The target was a deazaflavin-dependent oxidoreductase of the nitroreductase family, from the Terrabacteria group of bacteria. Its site combined helical surface with neighbouring strands and loops, and the binder was a nanobody that approached it mainly through CDR2 and CDR3.

Target sequence: MAQIPDDLAAANRKLIGEFRAAGRSLPGRPLLLLTTTGARTGTARTTPMMYVRLDDRLLVIASAAGSPRHPDWYHNLVANPDVTVEVDGEEYRATARPADDRDALFARIEERYPFFTDHQAGVDRRIPVVELIRA

Starting nanobody: EVQLQESGGGLVQAGGSLRLSCAASGSISRFASMGWYRQAPGKQREVVAVITSRGRTKYVDSVKGRFTISRDNAKNTVYLQMNSLKPEDTAVYYCNVMDEWPPFLTEWGKGTLVTVSS

The predicted pose of the binder on its target:
């Protein structure tokens, strides 16, 4: 069972700062920042994560490093799909949509990033794939 | 920080075998995948084989049945056994580690040259 340690939060804050200082793109790292509205608190929550582009769709994977529960940002975007995306030198509003074709997308994602296969095999939940659609 | 050290490349006759090794120094997560990629002159780097931390493997079609990827998790080392080598396998072979966390980590070795002569 995976846990998110306290040093993970500090590492994420540092990465957010580096990403923004670099002009919202880190060469060779497919990273974005996703800002959601906290489902319980109503406050903005910014999370750095990898993305995958398939067929012009911008996708994020709610794996949380193969943890047994959906990450908070997934719960947040289900509750409020209006999000902010920082990616490829831009910042824009988007609608977050859990993908209806999740299995087909996940199979293609696993081909590129095989560690997701181990993540999925290690949990009972079906790891969501979320599409980010520019508003 | 992770650093990758490849070894085992060299010159071999067609039909021969080589075994590549790559040791990772530093901390990698228990979910990290490791792999081998290759780049021939004038071509893009292509995947050769990948192995997950739980031992699942994938191979490019052109090497299936000839190459075997394996790993030793205790040593953070990945291996590529290359049998029945062909001149078209000539390339610089790169070790890779990929990890979703911290989002997203990929590190590459400096490469080891494999030359397959006729």
């Amino acid at each position: 069972m995976a846990q998110i340690p306290d040093d993970l939060a500090a590492a994420n804050r540092k990465l957010i700062g580096e990403f923004r200082a670099a002009g919202r793109s880190l060469p060779g790292r497919p990273l974005l920042l996703l800002t959601t509205t906290g489902a319980r608190t109503g406050t903005a929550r910014t999370t750095p994560m990898m993305y995958v582009r398939l067929d012009d769709r911008l996708l994020v994977i709610a794996s949380a490093a193969g943890s047994p529960r959906h990450p908070d940002w997934y719960h947040n975007l289900v509750a409020n799909p209006d999000v902010t995306v920082e990616v490829d030198g831009e910042e824009y509003r988007a609608t977050a949509r859990p993908a209806d074709d999740r299995d087909a997308l996940f199979a293609r994602i696993e081909e590129r990033y095989p560690f997701f296969t181990d993540h999925q095999a290690g949990v009972d939940r079906r790891i969501p794939v979320v599409e980010l659609i520019r508003a | 920080e992770v650093q990758l050290q490849e070894s085992g490349g060299g010159l071999v006759q067609a039909g021969g075998s080589l075994r590549l090794s790559c040791a990772a120094s530093g901390s990698i997560s228990r979910f990290a995948s490791m792999g081998w990629y290759r780049q021939a002159p004038g071509k893009q780097r292509e995947v050769v084989a990948v192995i997950t931390s739980r031992g699942r493997t994938k191979y490019v079609d052109s090497v299936k049945g000839r190459f075997t990827i394996s790993r030793d998790n205790a040593k953070n080392t990945v291996y590529l056994q290359m049998n029945s080598l062909k001149p078209e396998d000539t390339a610089v072979y790169y070790c890779n580690v990929m990890d979703e966390w911290p989002p997203f980590l990929t590190e590459w070795g400096k490469g080891t040259l494999v030359t397959v002569s006729s």

Residues are numbered sequentially along each chain, without an antibody numbering scheme. Every structure and binding outcome here was computed, and none was measured. Each design was made from the best one so far, called the working design, and compared with it.

The first design changed V to A at position 50 and T to V at position 52. Both original CDR2 residues rested against the target's P114, and T52 also touched and hydrogen-bonded to its D118. Predicted affinity was reduced. No reliable binding pose emerged. Alanine offers less surface and valine lacks a hydroxyl, so either mutation could have loosened the fit.

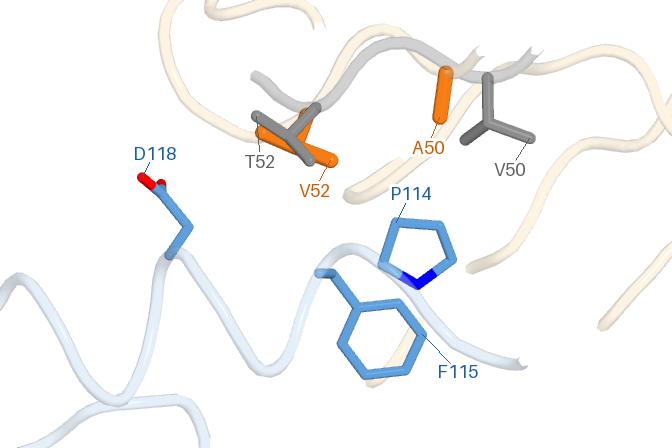
V to A at position 50 and T to V at position 52 near target P114, F115 and D118, with old side chains gray, new ones orange and target residues blue. The close-ups each come from a single predicted structure, whose polar contacts are dashed; some don't hold up in repeat predictions, and the text doesn't count them.

The next design changed P to S at position 103, where the CDR3 proline lay against the target's L15 and P48 and made a backbone hydrogen bond to its R29. The mutant was predicted to rank below the working design, and its placement was uncertain. Serine probably gave up both the nonpolar surface and the backbone rigidity of proline.

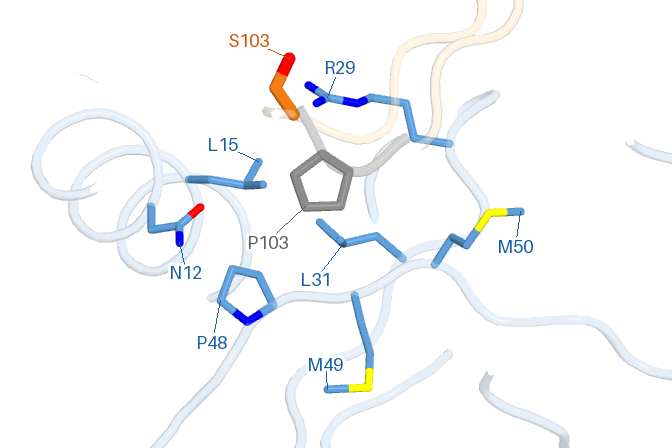
P to S at position 103, near target L15, R29 and P48.

Another design combined T to S at position 52 with S to D at position 53. Both original residues hydrogen-bonded to the target's D118, and T52 also met its P114. The pair seemed to leave predicted affinity lower, with no dependable pose. An aspartate beside D118 might be repelled, although the smaller residue at 52 could also have been responsible.

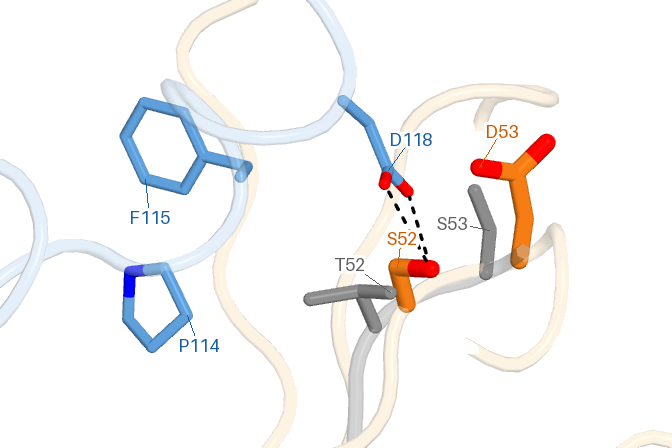
T to S at position 52 and S to D at position 53, near target P114, F115 and D118.

Next came F to W at position 104. The phenylalanine touched the target's P30, M50, Y113 and F115, and its backbone hydrogen-bonded to R29. The computed verdict was greatly improved binding, and this became the working design.

The pose shifted. Tryptophan kept the backbone bond and now lay against the target's L31, P48, M49 and M50, a nonpolar patch that probably suited its larger ring. Elsewhere, the binder's S53 lost its hydrogen bonds to target D118, while R56 gained a salt bridge to that residue and T52 reached target F115. The gain may therefore have come from the whole rearrangement.

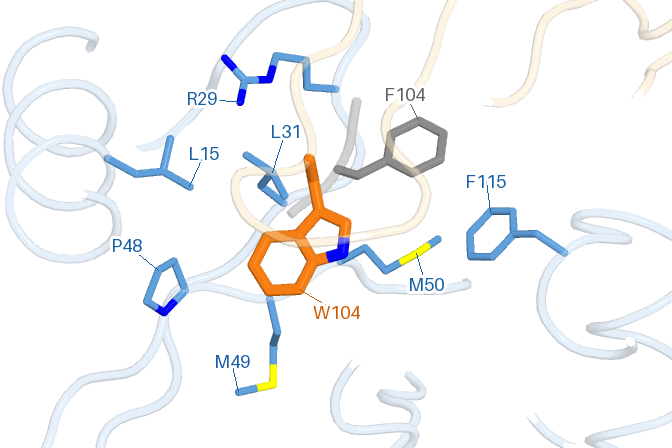
F to W at position 104, near target L31, P48, M49 and M50.

The following design changed E to D at position 100 and T to A at position 106. E100 touched the target's F115 and shared a backbone hydrogen bond with its H119, while T106 met its G28 and R29. In the prediction, this looked like a large step backward. The binder could not be placed reliably. Both side chains became shorter and may have lost contact, but their effects could not be separated.

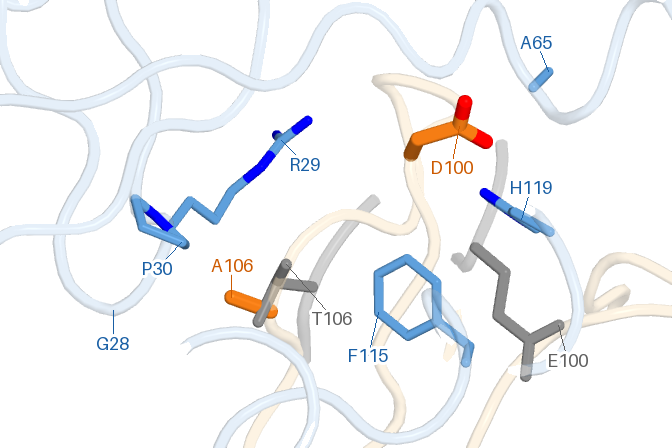
E to D at position 100 and T to A at position 106, laid onto the earlier pose near target G28, R29, F115 and H119.

Then came M to L at position 98, where methionine touched the target's P30, M50 and Y113. Predicted affinity fell. Of those partners, leucine kept only Y113. The binder gained a few contacts elsewhere, but its E100 lost the bond to target H119 and its W104 left target P48. The shorter, branched side chain may have fitted this particular arrangement of CDR3 less well.

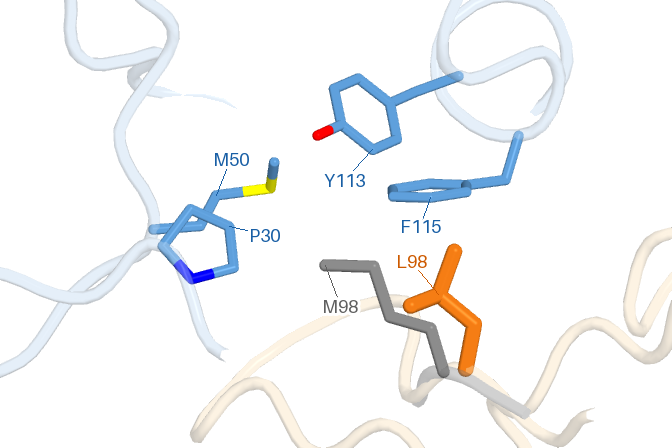
M to L at position 98, near target P30, M50 and Y113.

The next design carried T to S at position 52 alone. Threonine now sat against the target's P114 and F115 while hydrogen-bonding to its D118. The mutant was predicted to rank far below the working design and had no trustworthy pose. Serine retains the hydroxyl, so the missing methyl group probably mattered, either for packing or for orienting the hydrogen bond.

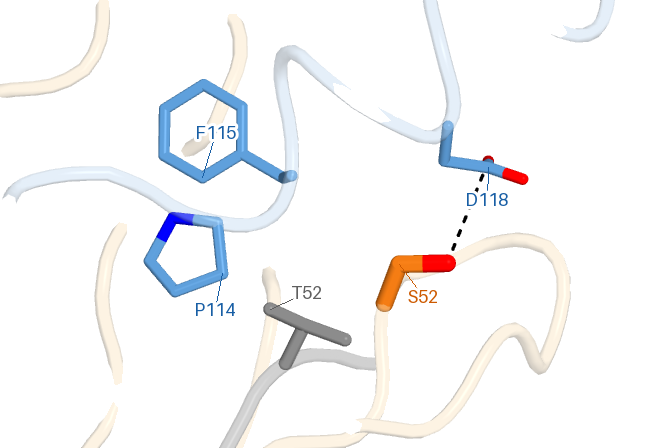
T to S at position 52, near target P114, F115 and D118.

Another design changed W to R at position 104, replacing the ring that lay across the target's L31, P48, M49 and M50. This appeared to leave predicted affinity much lower, and no convincing pose was found. Arginine is large, but its flexible, charged side chain was probably a poor match for a nonpolar patch beside the target's own R29.

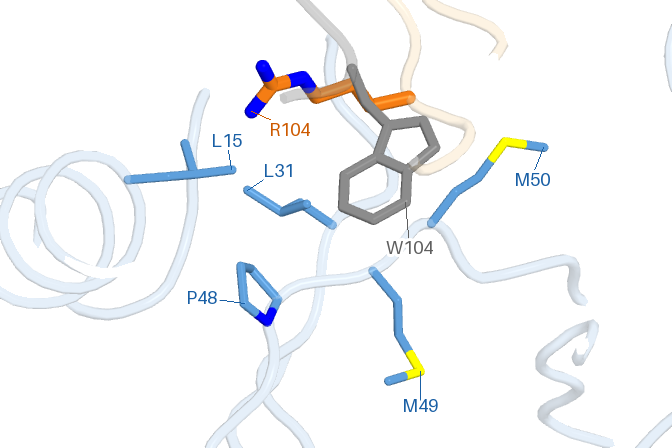
W to R at position 104, near target L31, P48, M49 and M50.

Back in CDR2, a design paired R to Y at position 54 with R to N at position 56. R54 touched the target's D118, while R56 formed a salt bridge with it and rested on its T117. Computed binding worsened sharply, and the pose was uncertain. Removing two positive charges beside an aspartate was a plausible cause.

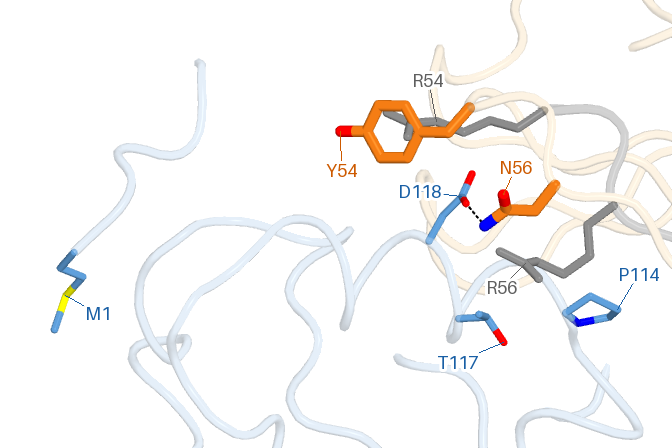
R to Y at position 54 and R to N at position 56, near target T117 and D118.

The next design changed W to I at position 101 and P to K at position 102. W101 touched the target's A2, I4 and A65, and P102 touched its L8. The prediction looked like an improvement, and both mutations joined W104 in the working design.

Isoleucine kept only A65, and lysine merely grazed L8. However, the binder's P103 gained target M50 and F115, though it lost its backbone bond to R29, and W104 gained target L15. The altered loop may have let these neighbours settle more snugly. Neither mutation was tested alone.

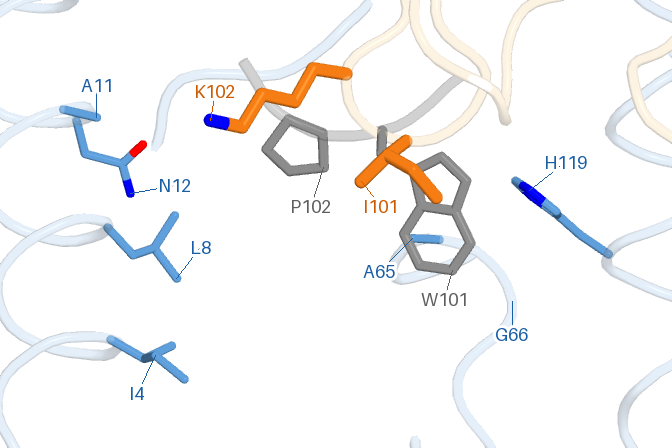
W to I at position 101 and P to K at position 102, near target I4, L8 and A65.

Then came R to H at position 56 with K to W at position 58. R56 touched the target's T117 and formed a salt bridge with its D118, while K58 met its P114 and formed another with its E111. Predicted affinity was greatly reduced. Histidine made a hydrogen bond to D118 and tryptophan still touched E111 and P114, but both salt bridges were gone. These acidic residues apparently preferred charged partners.

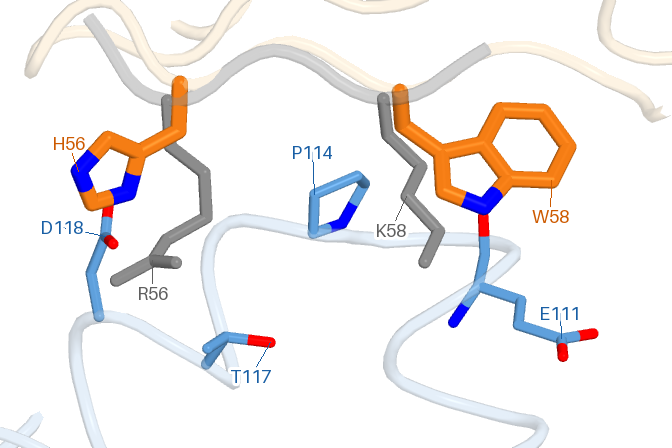
R to H at position 56 and K to W at position 58, near target E111, P114, T117 and D118.

Another design changed R to H at both positions 54 and 56, where the arginines contacted the target's D118. It was predicted to rank below the working design. H54 still touched D118, but H56 hardly reached it, and the binder's E100 now sat close to that like charge. Histidine is shorter and mostly neutral, so the lost salt bridge probably contributed.

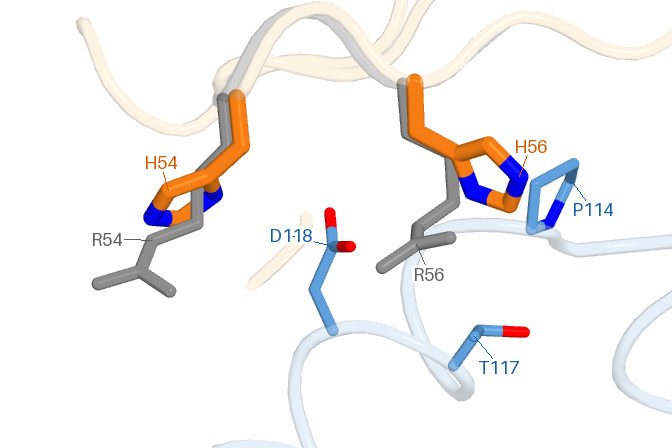
R to H at positions 54 and 56, near target P114, T117 and D118.

The following design combined R to K at position 54 with E to S at position 100. R54 touched the target's D118, and E100 met its F115 and shared a backbone bond with its H119. The pair seemed to leave predicted affinity far lower. Both replacements kept those interactions, so the contacts did not explain the drop.

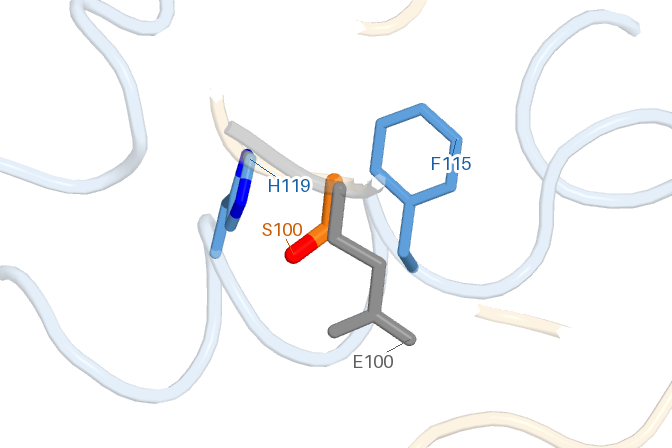
E to S at position 100, near target F115 and H119.

Next came S to A at position 33 with T to D at position 52. S33, in CDR1, only brushed the target's F115, while T52 held its contacts with P114, F115 and D118. The computed verdict was much worse binding, with no reliable pose. Aspartate lacks threonine's methyl group and would bring a negative charge toward D118, making it the likelier cause, though this was not isolated.

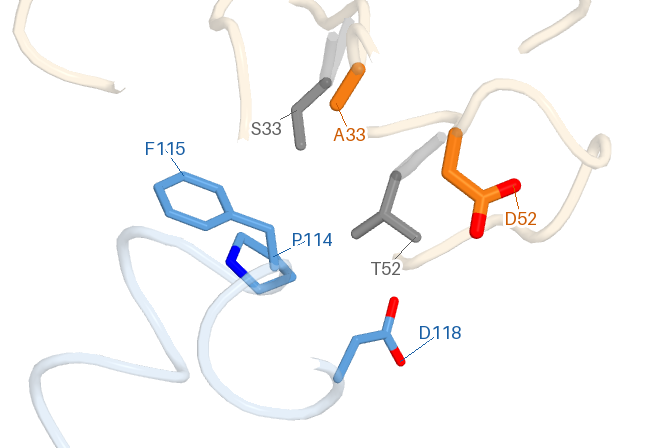
S to A at position 33 and T to D at position 52, near target P114, F115 and D118.

A further design changed V to M at position 50, where valine rested on the target's P114. In the prediction this looked like a wash, and valine stayed. Methionine touched the same proline and nothing new, suggesting that its extra length was tolerated but added little.

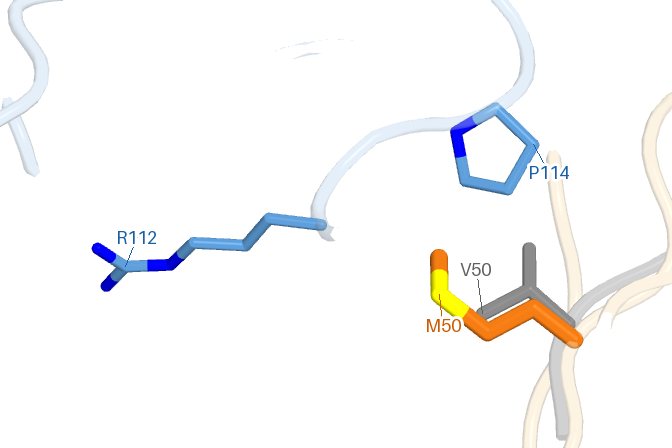
V to M at position 50, near target R112 and P114.

The next design paired M to L at position 98 with L to T at position 105. M98 now touched the target's Y113 and F115, while L105 scarcely met its R29. Predicted affinity improved, and both mutations were kept.

Leucine retained both aromatic partners and threonine still only skimmed R29, so the contacts offered no clear explanation. L98 had been unfavorable earlier, but this time it came with T105 and followed the changes at 101 and 102. Its effect may have depended on the surrounding loop.

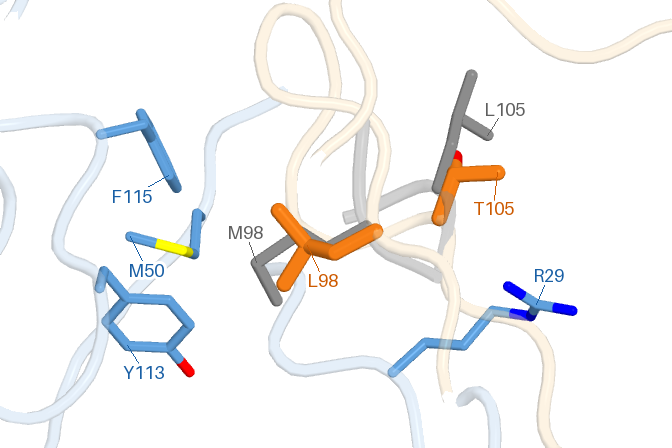
M to L at position 98 and L to T at position 105, near target R29, Y113 and F115.

That design was the best overall, with a confidently modelled interface and far better predicted binding than the start. It carried L98, I101, K102, W104 and T105, all in CDR3.

Final nanobody: EVQLQESGGGLVQAGGSLRLSCAASGSISRFASMGWYRQAPGKQREVVAVITSRGRTKYVDSVKGRFTISRDNAKNTVYLQMNSLKPEDTAVYYCNVLDEIKPWTTEWGKGTLVTVSS

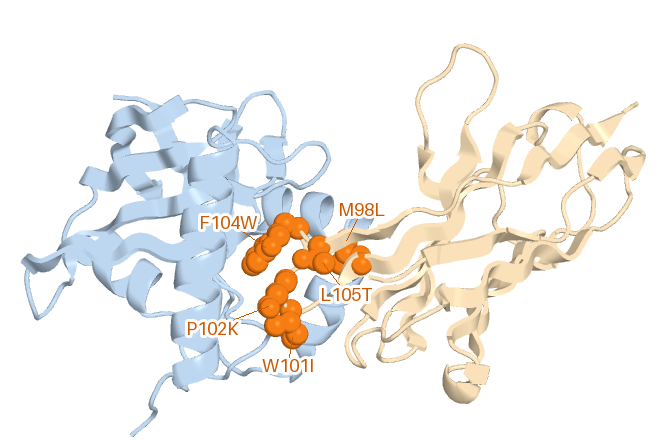
The final complex, with the target pale blue, the binder pale orange and side chains that differ from the start as orange spheres.

For this target, the predictions favored a large aromatic residue at binder position 104, with tryptophan covering the target's L15, P30, L31, M49 and M50. They favored proline beside it at 103 and a nonpolar residue at 98 against target Y113 and F115. The combination of I101 and K102 suited this loop, as did L98 with T105, although each was supported only as a pair.

In CDR2, the predictions favored threonine at 52, which offered both packing against target P114 and F115 and a hydrogen bond to D118. Valine or methionine served at binder position 50. Positive side chains matched the target's acidic residues, with R54 and R56 at D118 and K58 at E111, though these were only ever changed in pairs. In the final model, the binder's E107 added a salt bridge to target R29.

The clearest things to avoid were arginine at 104 and serine at 52 or 103. Paired mutations also cautioned against removing the positive charges of CDR2, placing aspartate near target D118, or shortening the binder's E100.